Interviewer: The target is a resolvase domain protein from Desulfurellales, possibly just one domain of it: MGKIYGYIQYDSEADRIVQKAAIDKFVKSKYGIASDGIEYLEENVKPYISWKNRQLGKELLPKLEEGDVLVVSESKRLGSSSPEIDVFLMYATDKGAEVYEAKLDTKISGY

The starting design is a 73-residue minibinder: MARKRRRYRSYLRFLPDLAYHIPQIRRYRRRHPGARDAAKLLELLADLVEAYAYMKRRAAELAAEIAEDERRQ

Predicted complex (target, then binder):
């Protein structure tokens, strides 16, 4: 199994903590892996900033490899609009990664 | 082979979503030429068109690889 990444886009410390808890819980439940087995990227950026202009697009997306897993608390953290999020998910899928949203316990990266 | 087929199905699922959004955004931009978000919508449209073209090409390439693999089974 590849690396497990957690991504958090937040506006406040409370928002960050809630997201981290949801991701930690999902990963523990699905993979039996504790929080220290997750490589987190946390960004204090406004939600209307596109993923291309965030570290998500500049740093995390390029290093995704076949078999990697990316977990977010909810899909809206991945971009400023539904179509923009779909583009991110397509590129992540093309790299061979799987993307999940923890709150809905759902794979969102395709099939 | 299972990985290739799974990836191909993912591309086929994403393409209709992009094909739906592109004309909607174009229509919105024509109806609202002075919108405050005009520059951001133009950037989004360009990104969608680029992603659509990329994924369409990748899907065709992958379909050809799958067909070739099946002939060699």
């Amino acid at each position: 199994m590849g690396k497990i990444y957690g991504y958090i886009q937040y506006d406040s410390e409370a928002d960050r903590i809630v997201q981290k808890a949801a991701i930690d819980k999902f990963v523990k439940s699905k993979y039996g892996i504790a929080s220290d087995g997750i490589e987190y990227l946390e960004e204090n950026v406004k939600p209307y900033i596109s993923w291309k202009n965030r570290q998500l697009g500049k740093e995390l997306l390029p290093k995704l490899e076949e078999g990697d897993v990316l977990v977010v608390s909810e899909s809206k953290r991945l971009g400023s609009s539904s179509p923009e999020i779909d583009v991110f998910l397509m590129y992540a899928t093309d790299k061979g990664a799987e993307v999940y949203e923890a709150k809905l316990d759902t794979k969102i990266s395709g099939y | 082979m299972a990985r290739k087929r799974r990836r191909y199905r993912s591309y086929l699922r994403f393409l209709p979503d992009l094909a739906y959004h592109i004309p909607q955004i174009r229509r919105y931009r024509r109806r609202h030429p002075g919108a405050r978000d005009a520059a951001k919508l133009l950037e989004l449209l360009a990104d969608l068109v680029e992603a659509y073209a990329y994924m369409k090409r990748r899907a065709a390439e992958l379909a050809a690889e799958i067909a070739e693999d099946e002939r060699r089974q």

Where do they meet?

Designer: Two binder helices lie against the target's helical stretch from S82 to K95, where P83, V87, M90 and Y91 offer nonpolar surface among the acidic E84, D86 and D94. All structures and binding changes here are computed predictions, not observations.

Interviewer: What comes of A to N at position 51 and M to Y at position 55?

Designer: A51 rests on the target's V87, and M55 on its M90. The modelled interaction gets much weaker. No reliable pose emerges; perhaps larger, more polar side chains fit this patch poorly.

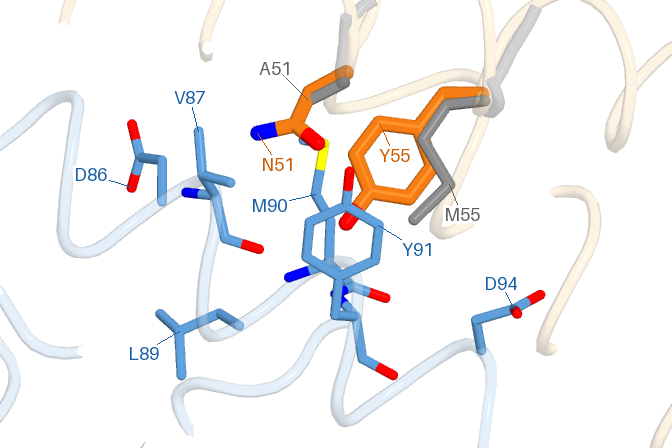
Substitutions at binder positions 51 and 55, overlaid on the earlier pose, with old side chains gray, new ones orange and target residues including V87 and M90 blue. Throughout, dashed lines are the polar contacts of just the one model drawn; the text goes by what most predictions agree on, which may be fewer bonds.

Interviewer: And R to K at position 6, R to W at 13 and D to Y at 47?

Designer: Both arginines touch target Y111, and D47 forms a salt bridge with target K52. Predicted binding weakens sharply. The binder cannot be placed with confidence, though losing that charge pair may contribute.

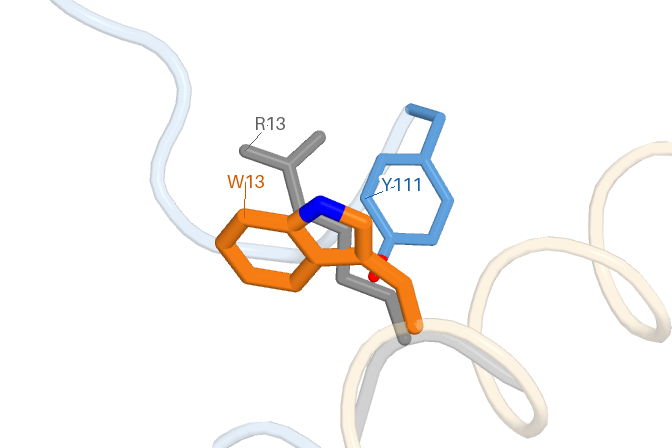
R to W at position 13, overlaid on the earlier pose beside target Y111.

Interviewer: What about R to K at position 6 with K to P at 40?

Designer: R6 touches target Y111, and K40 hydrogen-bonds to the target's Y48 backbone. The modelled interaction is essentially unchanged, and neither substitution is kept. K6 sits near the target's like-charged K107 and P40 has no steady partner, so both old contacts seem dispensable here.

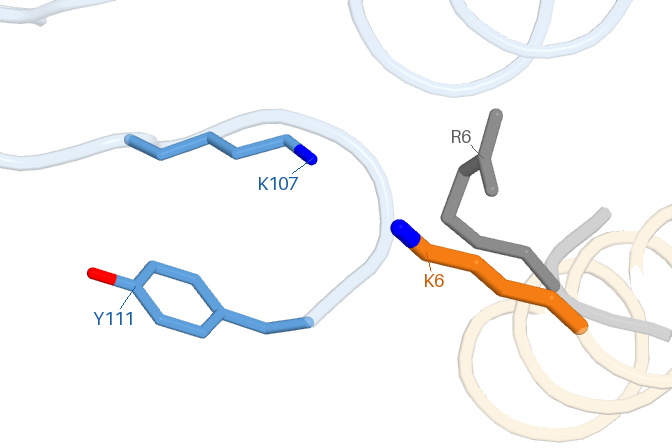
R to K at position 6, with target K107 and Y111.

Interviewer: R to A at position 13, L to P at 18 and H to L at 21?

Designer: These touch the target's Y111, M90 and P83, respectively. The modelled interaction becomes far weaker, with no dependable pose. Proline may disrupt the first helix, but its effect is not isolated.

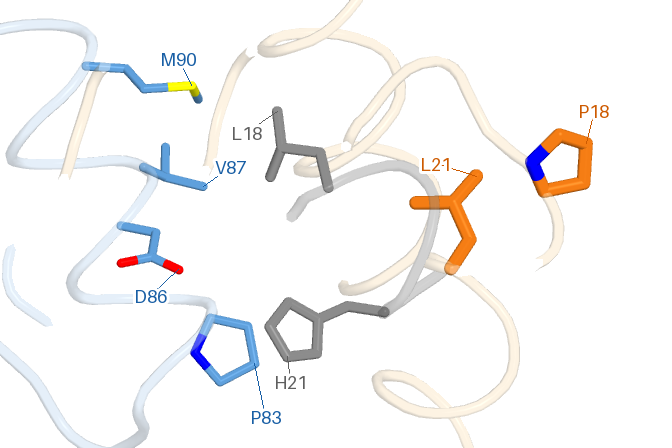
Substitutions at binder positions 18 and 21, overlaid on the earlier pose near target P83 and M90.

Interviewer: How about D to R at position 17, L to I at 44 and Y to F at 54?

Designer: D17 sits near target D86, and L44 against target E84. Y54 touches target Y91 and hydrogen-bonds to D94. The modelled interaction gets much stronger, making this the best design so far. R17 forms a salt bridge with target D86 and a hydrogen bond to the I108 backbone. I44 meets target P83, while F54 lies against M90, Y91 and D94. Turning repulsion into attraction probably helps, though the three substitutions cannot be separated.

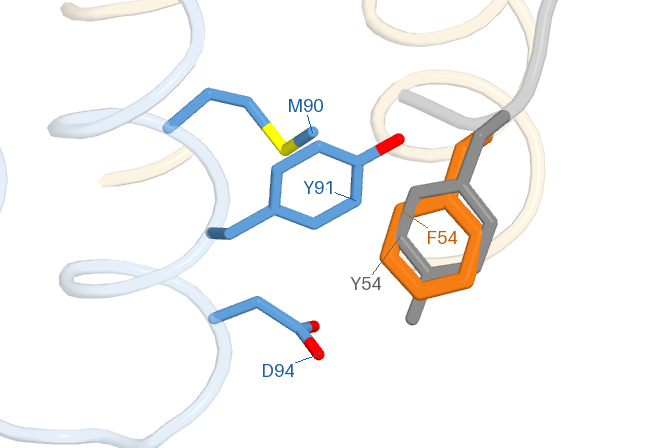
Y to F at position 54, with target M90, Y91 and D94.

Interviewer: From that design, R to Q at position 7 and M to F at 55?

Designer: R7 pairs with target E66 and contacts Y111 and the D94 backbone; M55 touches target M90 and T93. This mutant's modelled interaction is far weaker. Q7 keeps only the backbone hydrogen bond, and F55 meets target M90, Y91 and D94. Lost charge or added bulk could be responsible.

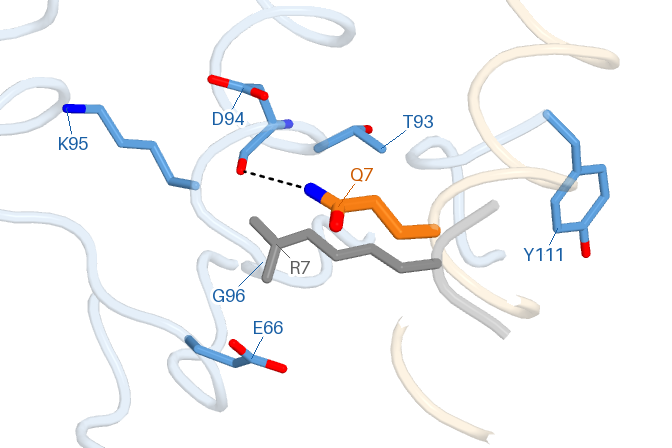
R to Q at position 7, with target E66, D94 and Y111.

Interviewer: And I to T at position 25 with A to Q at 51?

Designer: I25 touches target P83, and A51 target V87 and M90. Predicted binding weakens greatly. T25 only grazes P83, while Q51 leaves V87 and hydrogen-bonds to target Y91. That bond may not repay the lost nonpolar packing.

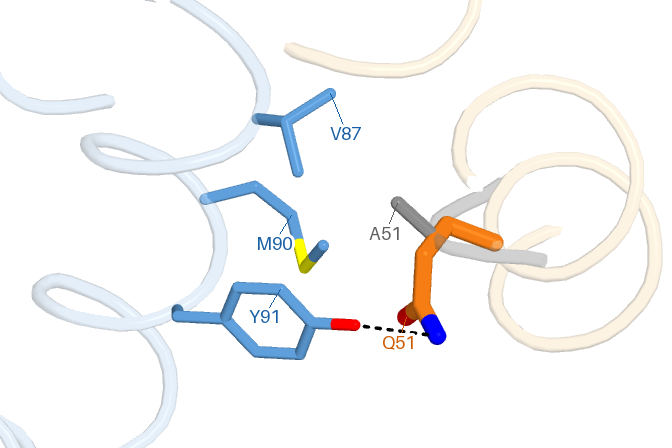
A to Q at position 51, with target V87, M90 and Y91.

Interviewer: R to Q at position 17 and A to L at 51?

Designer: R17 engages target D86 and I108; A51 touches target V87 and M90. The modelled interaction gets weaker. The pose shifts, Q17 has no stable contact, and L51 additionally reaches D86. The missing salt bridge and leucine's size are both plausible causes.

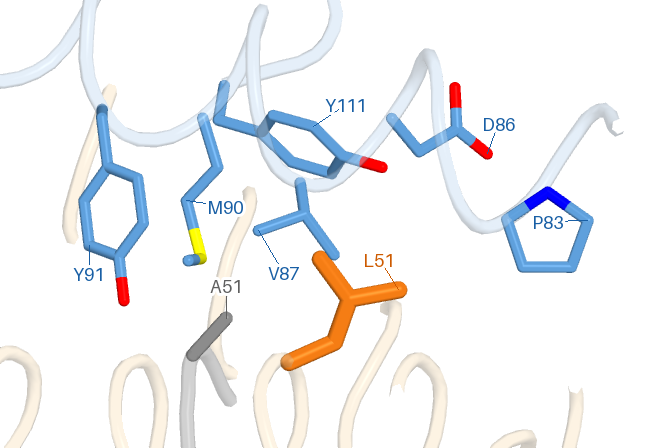
A to L at position 51, with target D86, V87 and M90.

Interviewer: What about P to R at position 16 and A to G at 51?

Designer: P16 has no steady target contact, while A51 sits against target V87 and M90. The modelled interaction strengthens, so this becomes the best design so far. R16 also lacks a partner, and G51 just brushes target M90 and Y91, but binder F14 gains packing with target T93, and binder R58 with D94. Removing proline may steady the helix, or glycine may allow a closer approach.

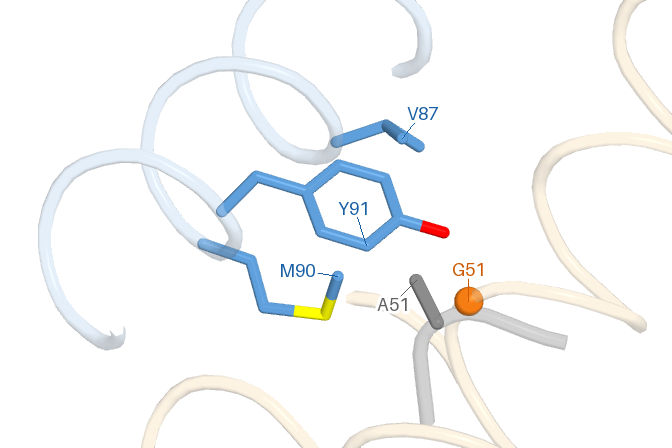
A to G at position 51, with target V87, M90 and Y91.

Interviewer: From there, M to L at position 1, G to A at 51 and F to H at 54?

Designer: M1 has no steady partner, G51 grazes target M90 and Y91, and F54 covers those and D94. A much weaker interaction is predicted. A51 meets target V87 and Y91, and H54 hydrogen-bonds to D94, which loses its packing with binder Y11. A polar ring may suit this spot less well.

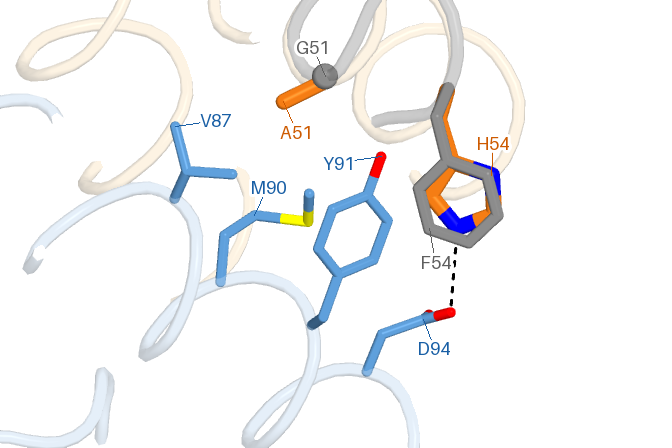
Substitutions at binder positions 51 and 54, with target V87, M90, Y91 and D94.

Interviewer: Y to F at position 11, I to Y at 44 and F to Y at 54?

Designer: Y11 hydrogen-bonds to target D94, I44 touches target P83 and E84, and F54 covers M90, Y91 and D94. The modelled interaction weakens markedly. In a shifted pose, Y44 meets target S81, F11 touches M90 and D94, and Y54 now supplies a hydrogen bond to D94. Bulk at 44 or the relocated hydroxyl may unsettle the fit.

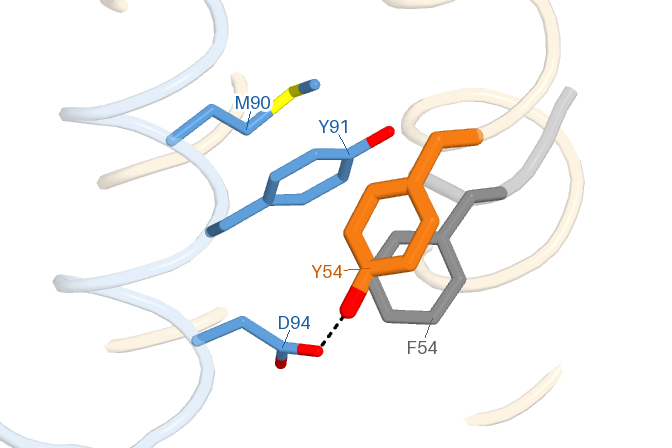
F to Y at position 54, with target M90, Y91 and D94.

Interviewer: And R to H at position 7, K to R at 40 and G to A at 51?

Designer: R7 and K40 pair with target E66 and E84, respectively, and both hydrogen-bond to target backbone; G51 skims M90 and Y91. Predicted binding is far weaker. The binder shifts and none of the new residues holds a contact, suggesting that the salt bridges help position it.

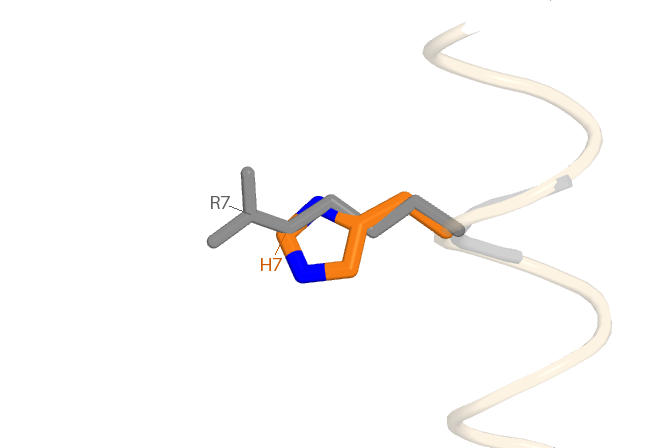
R to H at position 7, with the old binder overlaid on the new pose.

Interviewer: I to L at position 44, A to G at 46 and V to I at 49?

Designer: Only I44 steadily touches the target, at P83 and E84. The modelled interaction stays about level, and the mutant is not carried forward. L44 keeps both contacts, so either isomer seems to fit. Binder K40 loses its salt bridge to E84, which therefore looks nonessential.

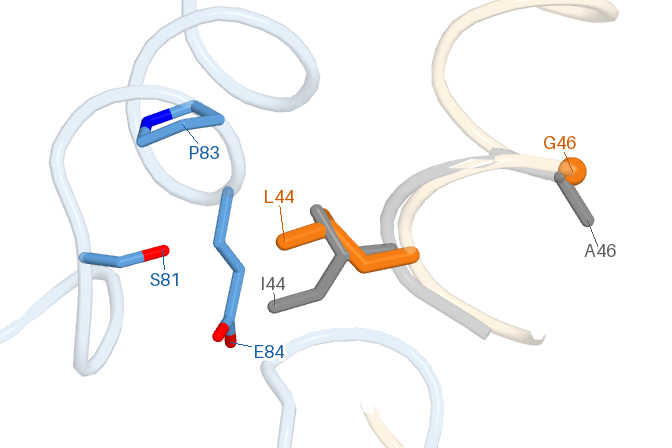
Substitutions at binder positions 44 and 46, with target S81, P83 and E84.

Interviewer: How about F to D at position 14 and G to D at 51?

Designer: F14 nestles against target L89, M90 and T93, and G51 lightly touches M90 and Y91. The modelled interaction gets far weaker, leaving no trustworthy pose. Burying charges against this largely nonpolar surface is probably costly.

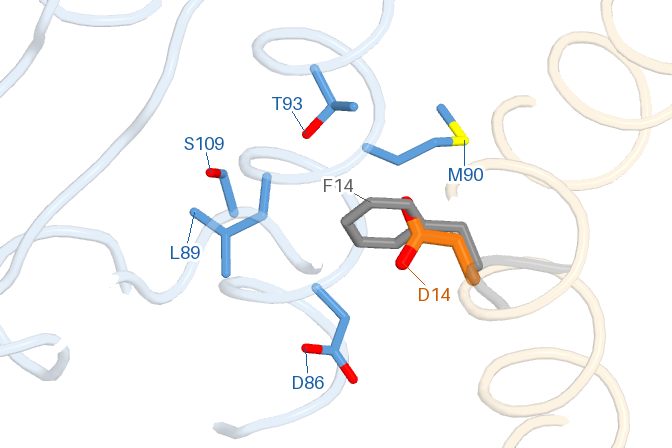
F to D at position 14, overlaid on the earlier pose near target L89, M90 and T93.

Interviewer: R to K at position 13, F to E at 14 and L to M at 48?

Designer: R13 grazes target G110 and Y111, F14 covers L89, M90 and T93, and L48 touches P83 and V87. Predicted binding weakens substantially. K13 meets G110 and M48 keeps leucine's partners. E14 hydrogen-bonds to T93 and the G110 backbone but loses L89, so polar bonds may be a poor replacement for aromatic packing.

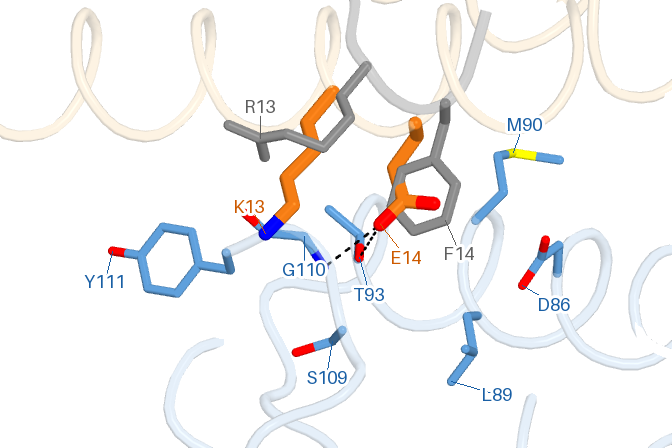
Substitutions at binder positions 13 and 14, with target L89, M90, T93 and G110.

Interviewer: And R to K at position 13 with M to F at 55?

Designer: R13 brushes target G110 and Y111, and M55 rests on target M90. The modelled interaction is much weaker. K13 has no steady contact, F55 spreads over target M90, Y91 and D94, and binder R7 loses target E66. The ring may displace neighboring contacts, though it never appears as a lone substitution.

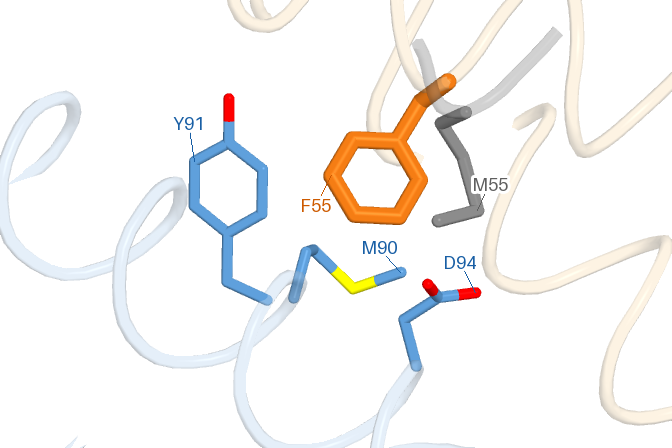
M to F at position 55, with target M90, Y91 and D94.

Interviewer: L to H at position 48, M to R at 55 and R to K at 58?

Designer: L48 touches target P83 and V87, M55 touches M90, and R58 pairs with D94. The model predicts a far weaker interaction. No clear pose remains, possibly because polar groups now face the target's nonpolar patch.

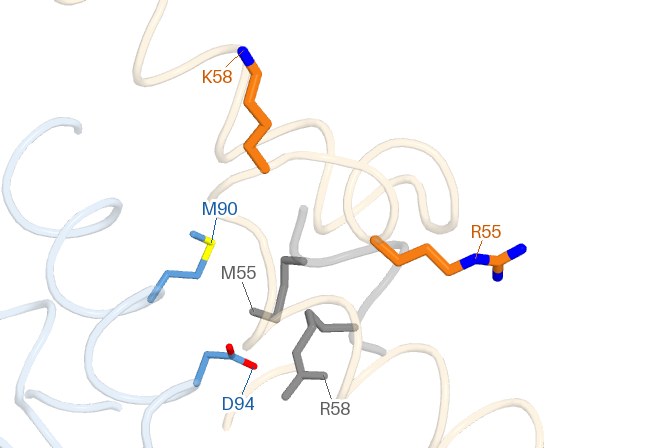
Substitutions at binder positions 55 and 58, overlaid on the earlier pose near target M90 and D94.

Interviewer: Which design is best overall?

Designer: The one carrying P to R at position 16, D to R at 17, L to I at 44, A to G at 51 and Y to F at 54. Its interface is confidently predicted, and its modelled interaction is much stronger than the starting design's. Its sequence is: MARKRRRYRSYLRFLRRLAYHIPQIRRYRRRHPGARDAAKLLEILADLVEGYAFMKRRAAELAAEIAEDERRQ

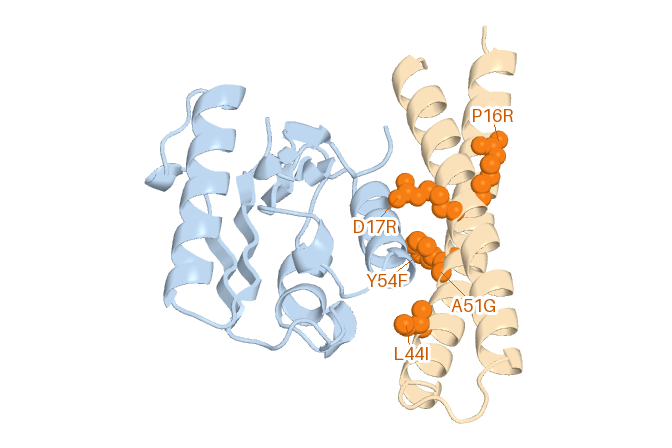
The final complex, with the target pale blue, the binder pale orange and side chains that differ from the start as orange spheres.

Interviewer: What does this target want from a binder?

Designer: Every mutant combines substitutions, so individual preferences are inferences. The predictions favor a nonpolar center: binder F14 on target L89, M90 and T93, F54 on M90 and Y91, M55 on M90, and aliphatic side chains at 25, 44 and 48 around target P83. They favor keeping position 51 tiny, with glycine there alongside arginine in place of proline at 16.

Around that center, they favor arginines facing the target's acids, with binder R7 at E66, R17 at D86 and R58 at D94, plus hydrogen bonds from binder Y11 to D94 and H21 to D86. They argue against acids at binder positions 14 and 17, proline at 18, larger side chains at 51, polar rings at 54, and aromatic or charged residues at 55.